Designing a nanobody against the KH-like domain of Der

The target was the KH-like domain of Der, a ribosome assembly GTPase, from Acinetobacter baumannii. The site covered one side of a helix, the neighbouring strands and both ends of the chain.

Target sequence: LKVSPAKLTQILNDATDQHQPPTVQGRRIKMRYAHMGGQNPPTIVIHGNKVDKTPADYRRYLENVFRKVYKLEGTPVKIEFKTSE

Starting nanobody: QWQLVESGGGLVQAGGSLRLSCTASGFTFPIDLMGWYRQTAGNEREWVAFIWDDGDKFYADSVKGRFTISRDNAKNTVYLQMNSLKPEDTAVYYCAALVDPGSGGRKEFEDYWGQGTPVTVSS

Computed backbone of the complex, before any changes:
């Protein structure tokens, strides 16, 4: 169940193209890179700008995207956001 | 043929410093993201630090404040200055690159990995 950063980043980019992250407090949330974090539960780390401001409903959207792609129905998928310094 | 060549690894005492370098050559597209992962025996690779071509940077919490990433776009080289090293930093450090060749309208990301450079921090 190991997935490369390029593959995860591709899925992220497709997802954000399909449904763009919202603007929060007049600021654009920009999701730039994704990679695997851990496996129990499967964790995807997303790096970007202002990603710590991501609303709960958008987080759920991304969780659902990754869950479907990797056929993890019934298994929690966690997303960790890391904002650029 | 593309290459990612790491250098700068070695043996150092706890509290010491090392500077890793990784030079990319043979790529026909600009490299969007360069950075470092590390891996200890029996464990998965873990991310350390990344830097985008526009200077945007990310650090793992475990290295924040001790490691500094930088890159020279003209030389296609990324650097990792590692200060205040701890035995827990002992690992093989892998240079990583993310490239979007840009064919068609949709992004097509590809990963590239170096061979790894061992770092040992003794107490």
């Amino acid at each position: 169940l190991k997935v490369s950063p390029a593959k995860l980043t591709q899925i992220l980019n497709d997802a954000t193209d399909q449904h763009q992250p919202p603007t929060v407090q007049g600021r654009r949330i920009k999701m730039r890179y994704a990679h695997m974090g851990g496996q129990n539960p499967p964790t995807i780390v997303i790096h970007g700008n202002k990603v710590d401001k991501t609303p709960a409903d958008y987080r759920r959207y991304l969780e659902n995207v990754f869950r479907k792609v990797y056929k993890l129905e019934g298994t929690p998928v966690k997303i960790e956001f890391k904002t650029s310094e | 043929q593309w290459q990612l060549v790491e250098s700068g690894g070695g043996l150092v005492q706890a509290g010491g410093s090392l500077r890793l370098s990784c030079t990319a050559s043979g790529f026909t597209f600009p490299i969007d993201l360069m950075g470092w992962y590390r891996q200890t025996a029996g464990n998965e690779r873990e991310w350390v630090a990344f830097i985008w071509d526009d200077g945007d940077k990310f650090y793992a919490d475990s290295v924040k404040g001790r490691f500094t990433i930088s890159r020279d776009n003209a030389k296609n080289t990324v650097y990792l200055q590692m200060n205040s090293l701890k035995p827990e930093d002992t690992a093989v450090y892998y240079c990583a690159a993310l490239v979007d060749p840009g064919s068609g309208g949709r992004k097509e990301f590809e990963d590239y990995w170096g061979q790894g450079t061992p770092v040992t921090v003794s107490s």

All the structures here, and all the gains, losses and ties, were computed rather than measured.

At the start, the nanobody's CDR3 lay along the target helix, around Pro5, Ala6, Thr9 and Gln10. CDR2 and the nearby framework covered the strand residues Arg32, Tyr33, His47 and Lys82 and reached the terminal Glu85. Each variant was built on the best design so far, called the parent, and all swaps were in the nanobody.

The first variant, D56L in CDR2, was predicted to be a far worse binder. Asp56 had formed a salt bridge with target Arg32 and hydrogen bonds with Asn49 and Ser84. Leucine is similar in shape but can do neither, which may be why no reliable binding pose emerged.

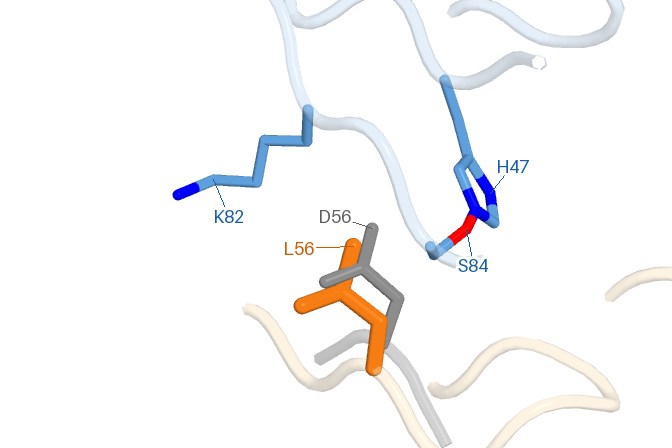
D56L near target His47, Lys82 and Ser84, with the old binder laid onto the new pose (old side chain gray, new one orange, target residues blue). These views use one predicted model apiece and draw its polar contacts as dashes; only those that persist from model to model count as bonds in the text.

Under D56L, F58H and Y59T, all in CDR2, the predicted interface became far weaker. Phe58 had rested against target His47, Gly48, Thr83 and Ser84, and Tyr59 against Glu85. The variant could not be placed with confidence, but D56L alone had already had that effect, so the other two swaps could not be judged.

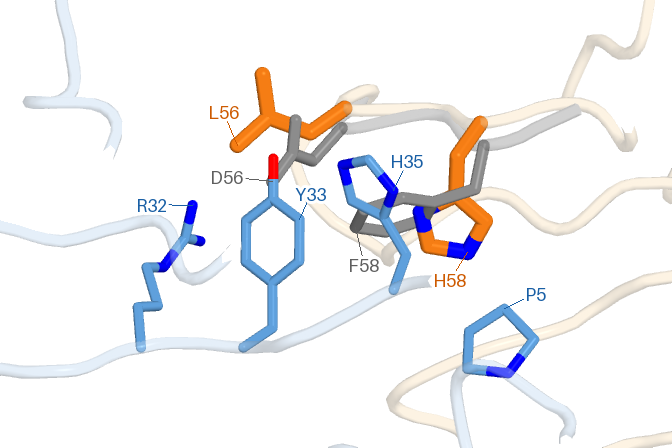
F58H and D56L, with the old binder laid onto the new pose, near target Pro5, Arg32, Tyr33 and His35.

Combining D56A and K57H in CDR2 with D111L in CDR3 greatly weakened predicted binding. Again the pose was uncertain. Alanine removed the Asp56 carboxylate, and leucine removed the one through which Asp111 had hydrogen-bonded to target Ser4 and the Ala6 backbone. Lys57 had held target Glu85 backbone to backbone, which depends less on the side chain. No single swap could be blamed, and the starting design remained the parent.

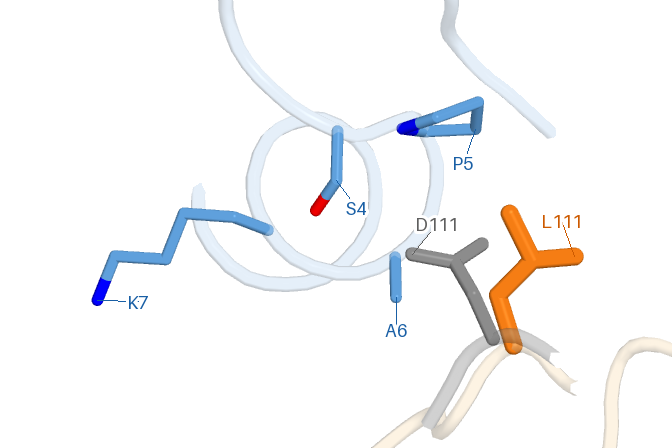
D111L beside target Ser4, Pro5, Ala6 and Lys7.

W52F in CDR2 with D111N in CDR3 gave what was expected to be a better binder, and it became the parent. Phe52 lay against target Arg32 as the tryptophan had. Asn111 still touched target Ala6 but gave up the aspartate's hydrogen bonds and its contact with Pro5. Elsewhere, binder Phe50 gained packing with target His47 and binder Phe58 with Lys82, while binder Arg106 left Gln10. The smaller ring may have let CDR2 settle closer, though neither swap was tested alone.

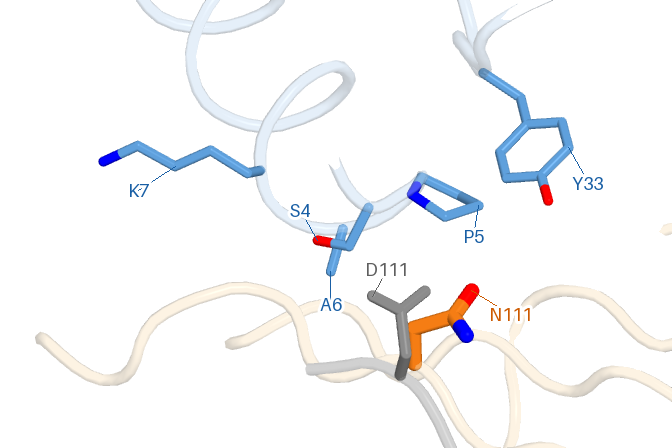
D111N beside target Ser4, Pro5, Ala6, Lys7 and Tyr33.

With D100N, E108R and N111E in CDR3, the modelled interface became weaker. Position 100 had no lasting contact either way, and 108 only grazed target Gln10. Glu111 lay against target Ser4, Pro5 and Ala6 and hydrogen-bonded to the Ala6 backbone, and binder Lys107 gained a salt bridge to Asp17. However, binder Trp47, Phe50 and Phe109 lost interactions with target Lys82, His35 and Gln10, respectively, which may have outweighed the gains.

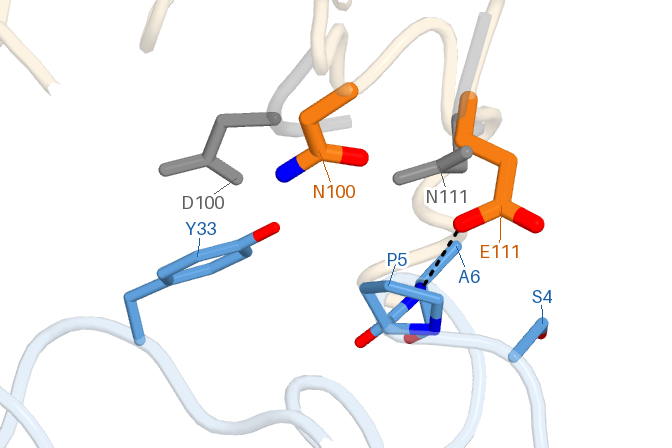
N111E and D100N, with target Ser4, Pro5, Ala6 and Tyr33.

What N111V did on its own was weaken predicted binding severely. Asn111 had touched target Ala6, whereas valine left no dependable pose to inspect. A branched, nonpolar side chain may fit poorly at the start of the target helix, where exposed backbone amides tend to favor polar partners.

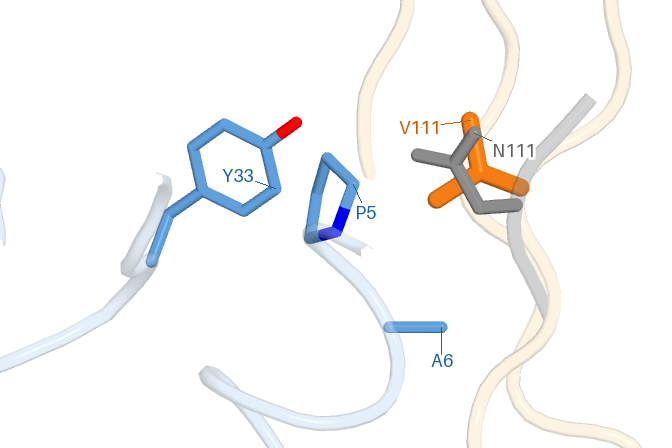
N111V beside target Pro5, Ala6 and Tyr33.

F29Y in CDR1 with E108Y and N111Q in CDR3 was computed to give a worse binder. Position 29 made no persistent contact before or after, and Tyr108 only brushed target Gln10. Gln111 traded target Ala6 for Pro5 and added a hydrogen bond to Tyr33. These contacts did not explain the decline.

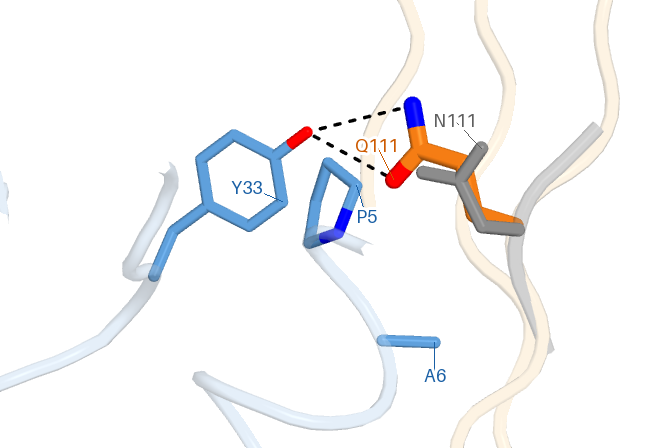
N111Q beside target Pro5, Ala6 and Tyr33.

Under F29Y, E108R and N111Q, the predicted interface became slightly stronger, and all three swaps were carried forward. Gln111 again left target Ala6, sitting against Pro5 and Tyr33 and hydrogen-bonding to the latter, while binder Asp56 gained packing with Ser84. Only position 108 differed from the previous variant, so arginine suited this background better than tyrosine. Both merely grazed target Gln10, leaving the reason unclear.

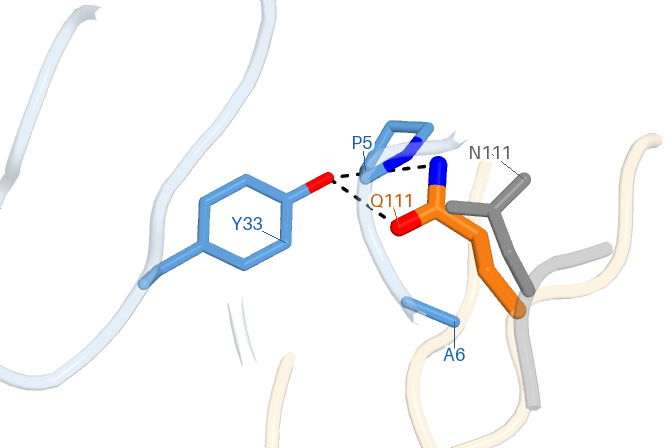
N111Q in the Arg108 variant, with target Pro5, Ala6 and Tyr33.

R106Q and F109Y in CDR3 left predicted binding about as it was, and the parent stayed. Gln106 lost the salt bridge to target Asp14, and binder Lys107 let go of Gln10 and Asn13. Tyr109 kept the phenylalanine's place against target Ala6, Thr9, Gln10 and Asn13. The salt bridge seemed dispensable, as solvent-exposed ones often are.

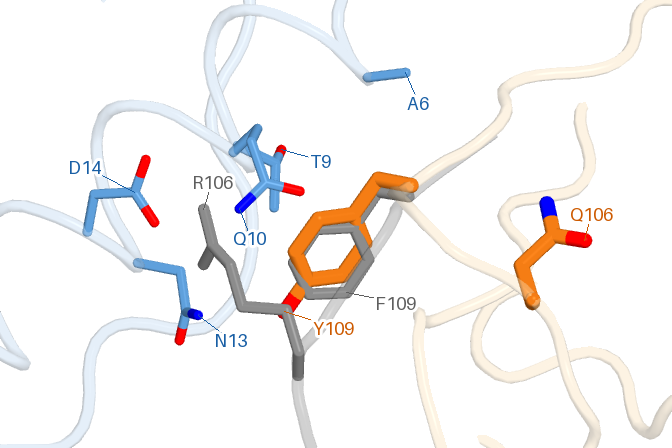
F109Y and R106Q, with target Ala6, Thr9, Gln10, Asn13 and Asp14.

K107L with R108N, also in CDR3, was predicted to make a slightly worse binder. Lys107 had touched target Asn13 and used its backbone to hydrogen-bond to Gln10, but Leu107 held no lasting contact. Asn108 stayed as peripheral as the arginine. The small cost could have come from those lost contacts or from removing two positive charges.

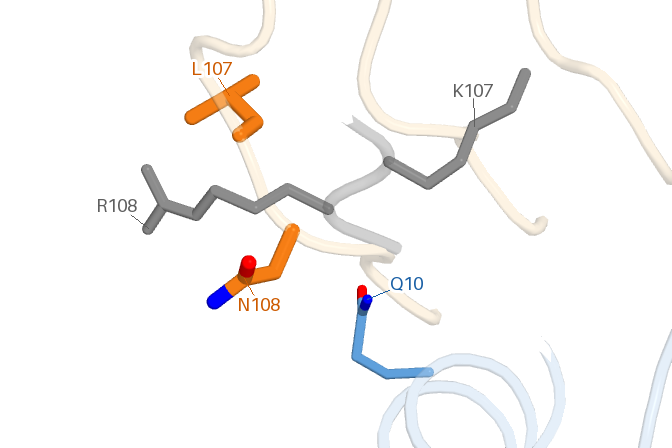
K107L and R108N near target Gln10, with the old binder laid onto the new pose.

With F109Y alone, the modelled interface became neither clearly stronger nor weaker, and the swap was not kept. The ring covered the same stretch of helix and gained a hydrogen bond to target Asn13, while binder Lys107 lost its contact with that residue. A new hydrogen bond often adds little when it replaces one with water.

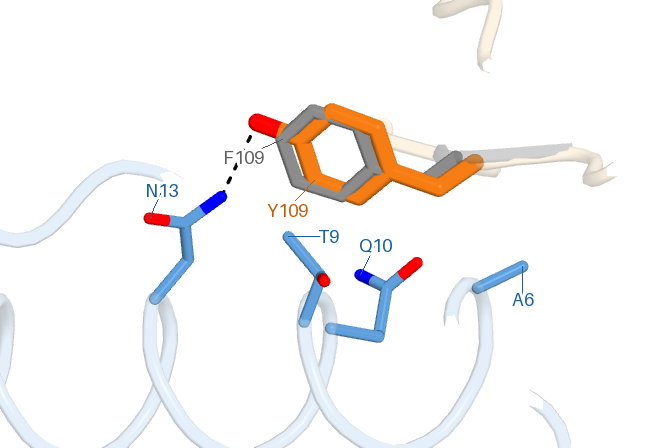
F109Y against target Ala6, Thr9, Gln10 and Asn13.

L98F in CDR3 slightly strengthened predicted binding and gave the new parent. Leu98 had touched target Ala6 and Tyr33, whereas Phe98 touched Thr9 and Tyr33. The larger, flat side chain may have filled the space between helix and strand more snugly.

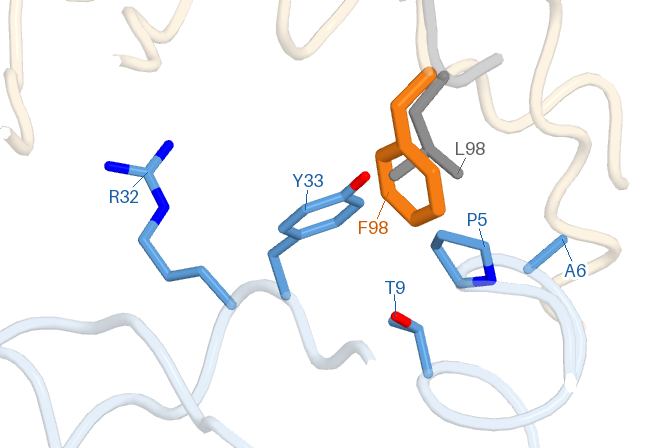
L98F among target Pro5, Ala6, Thr9, Arg32 and Tyr33.

F98M, at the same position, was expected to give a worse binder. Methionine still reached target Thr9 and Tyr33, but the framework salt bridges from binder Glu44 to target Lys2 and from binder Lys64 to target Glu85 disappeared. A flexible chain may have braced the interface less well than a rigid ring.

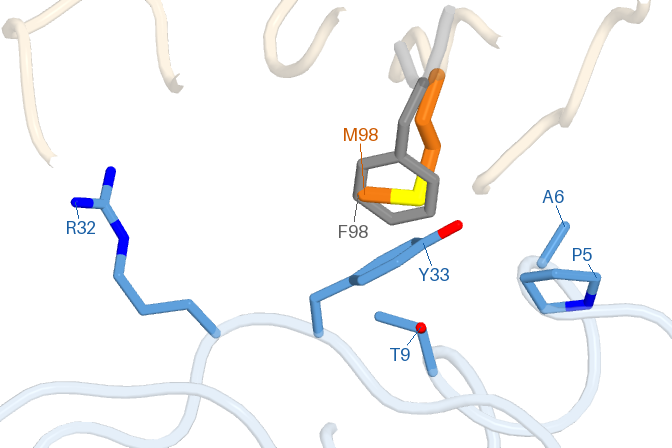
F98M among target Pro5, Ala6, Thr9, Arg32 and Tyr33.

Under D56E in CDR2, the computed interface became weaker. Glutamate kept the links to target Arg32 and Asn49 and even added a hydrogen bond to Ser84. Yet binder Glu44 and Asp61 lost their salt bridges to target Lys2 and Lys82, suggesting that making room for the extra methylene shifted the nanobody.

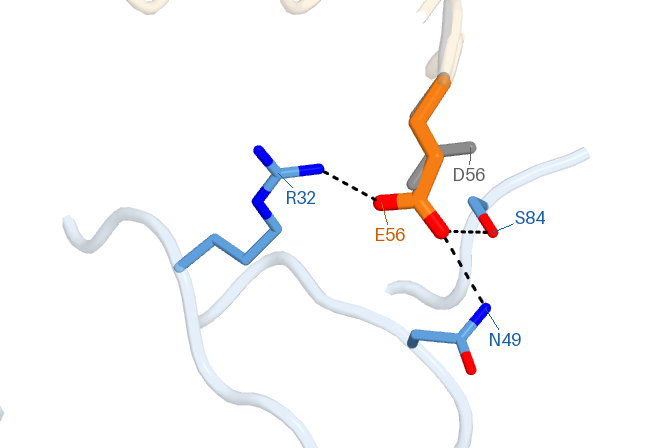
D56E beside target Arg32, Asn49 and Ser84.

Y59K in CDR2 with Q111F in CDR3 weakened predicted binding. Where Tyr59 had simply rested against target Glu85, Lys59 added a salt bridge and a backbone hydrogen bond. Phe111 touched target Pro5 and Ala6 but lost the hydrogen bond to Tyr33. The salt bridges made by binder Glu44, Asp61 and Lys64 also vanished, so Lys59 may merely have displaced Lys64 as the partner of Glu85.

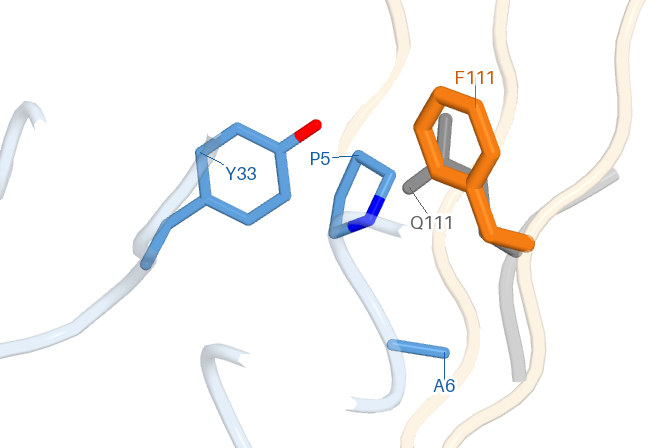
Q111F beside target Pro5, Ala6 and Tyr33.

The best design overall was the L98F variant, which differed from the start by F29Y, W52F, L98F, E108R and D111Q. It was predicted to bind far better than the starting nanobody, with a confidently modelled interface.

Final nanobody: QWQLVESGGGLVQAGGSLRLSCTASGFTYPIDLMGWYRQTAGNEREWVAFIFDDGDKFYADSVKGRFTISRDNAKNTVYLQMNSLKPEDTAVYYCAAFVDPGSGGRKRFEQYWGQGTPVTVSS

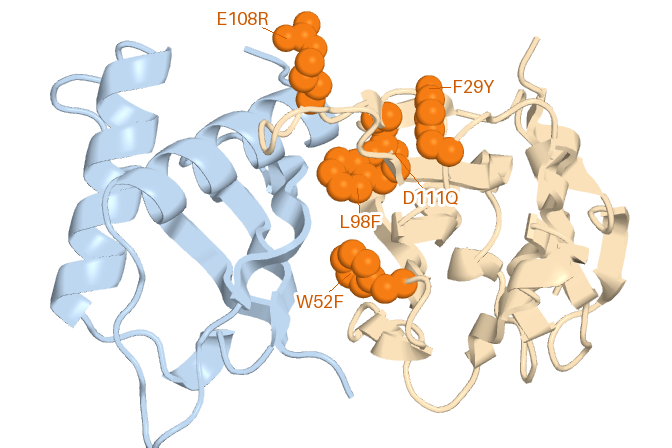
The final complex, with the target pale blue, the binder pale orange and the side chains that differ from the start as orange spheres.

On the target's strands, the predictions favored a short acid surrounded by aromatics. Binder Asp56 joined Asp54 at target Arg32, and every variant that replaced it fared worse, even with glutamate. Phe52 lay against the same arginine, while binder Trp47, Phe50 and Phe58 covered the surface around target His47, although their individual contributions were not isolated.

Toward the helix, the predictions favored phenylalanine over leucine or methionine at binder position 98 and accepted either phenylalanine or tyrosine at 109. At 111 they leaned toward a neutral amide, with glutamine reaching target Tyr33. Variants with leucine, valine, phenylalanine or glutamate there all lost ground, though only valine was tested alone. Arg106 looked replaceable, while Lys107 and Arg108 seemed modestly worth keeping as a pair.

Besides replacing Asp56 or putting a nonpolar residue at 111, the predictions argued against gaining a local contact at the expense of the wider fit. Several variants added a hydrogen bond or salt bridge and still fared worse, and the framework salt bridges to target Lys2, Lys82 and Glu85 were repeatedly among the contacts lost in poorer variants.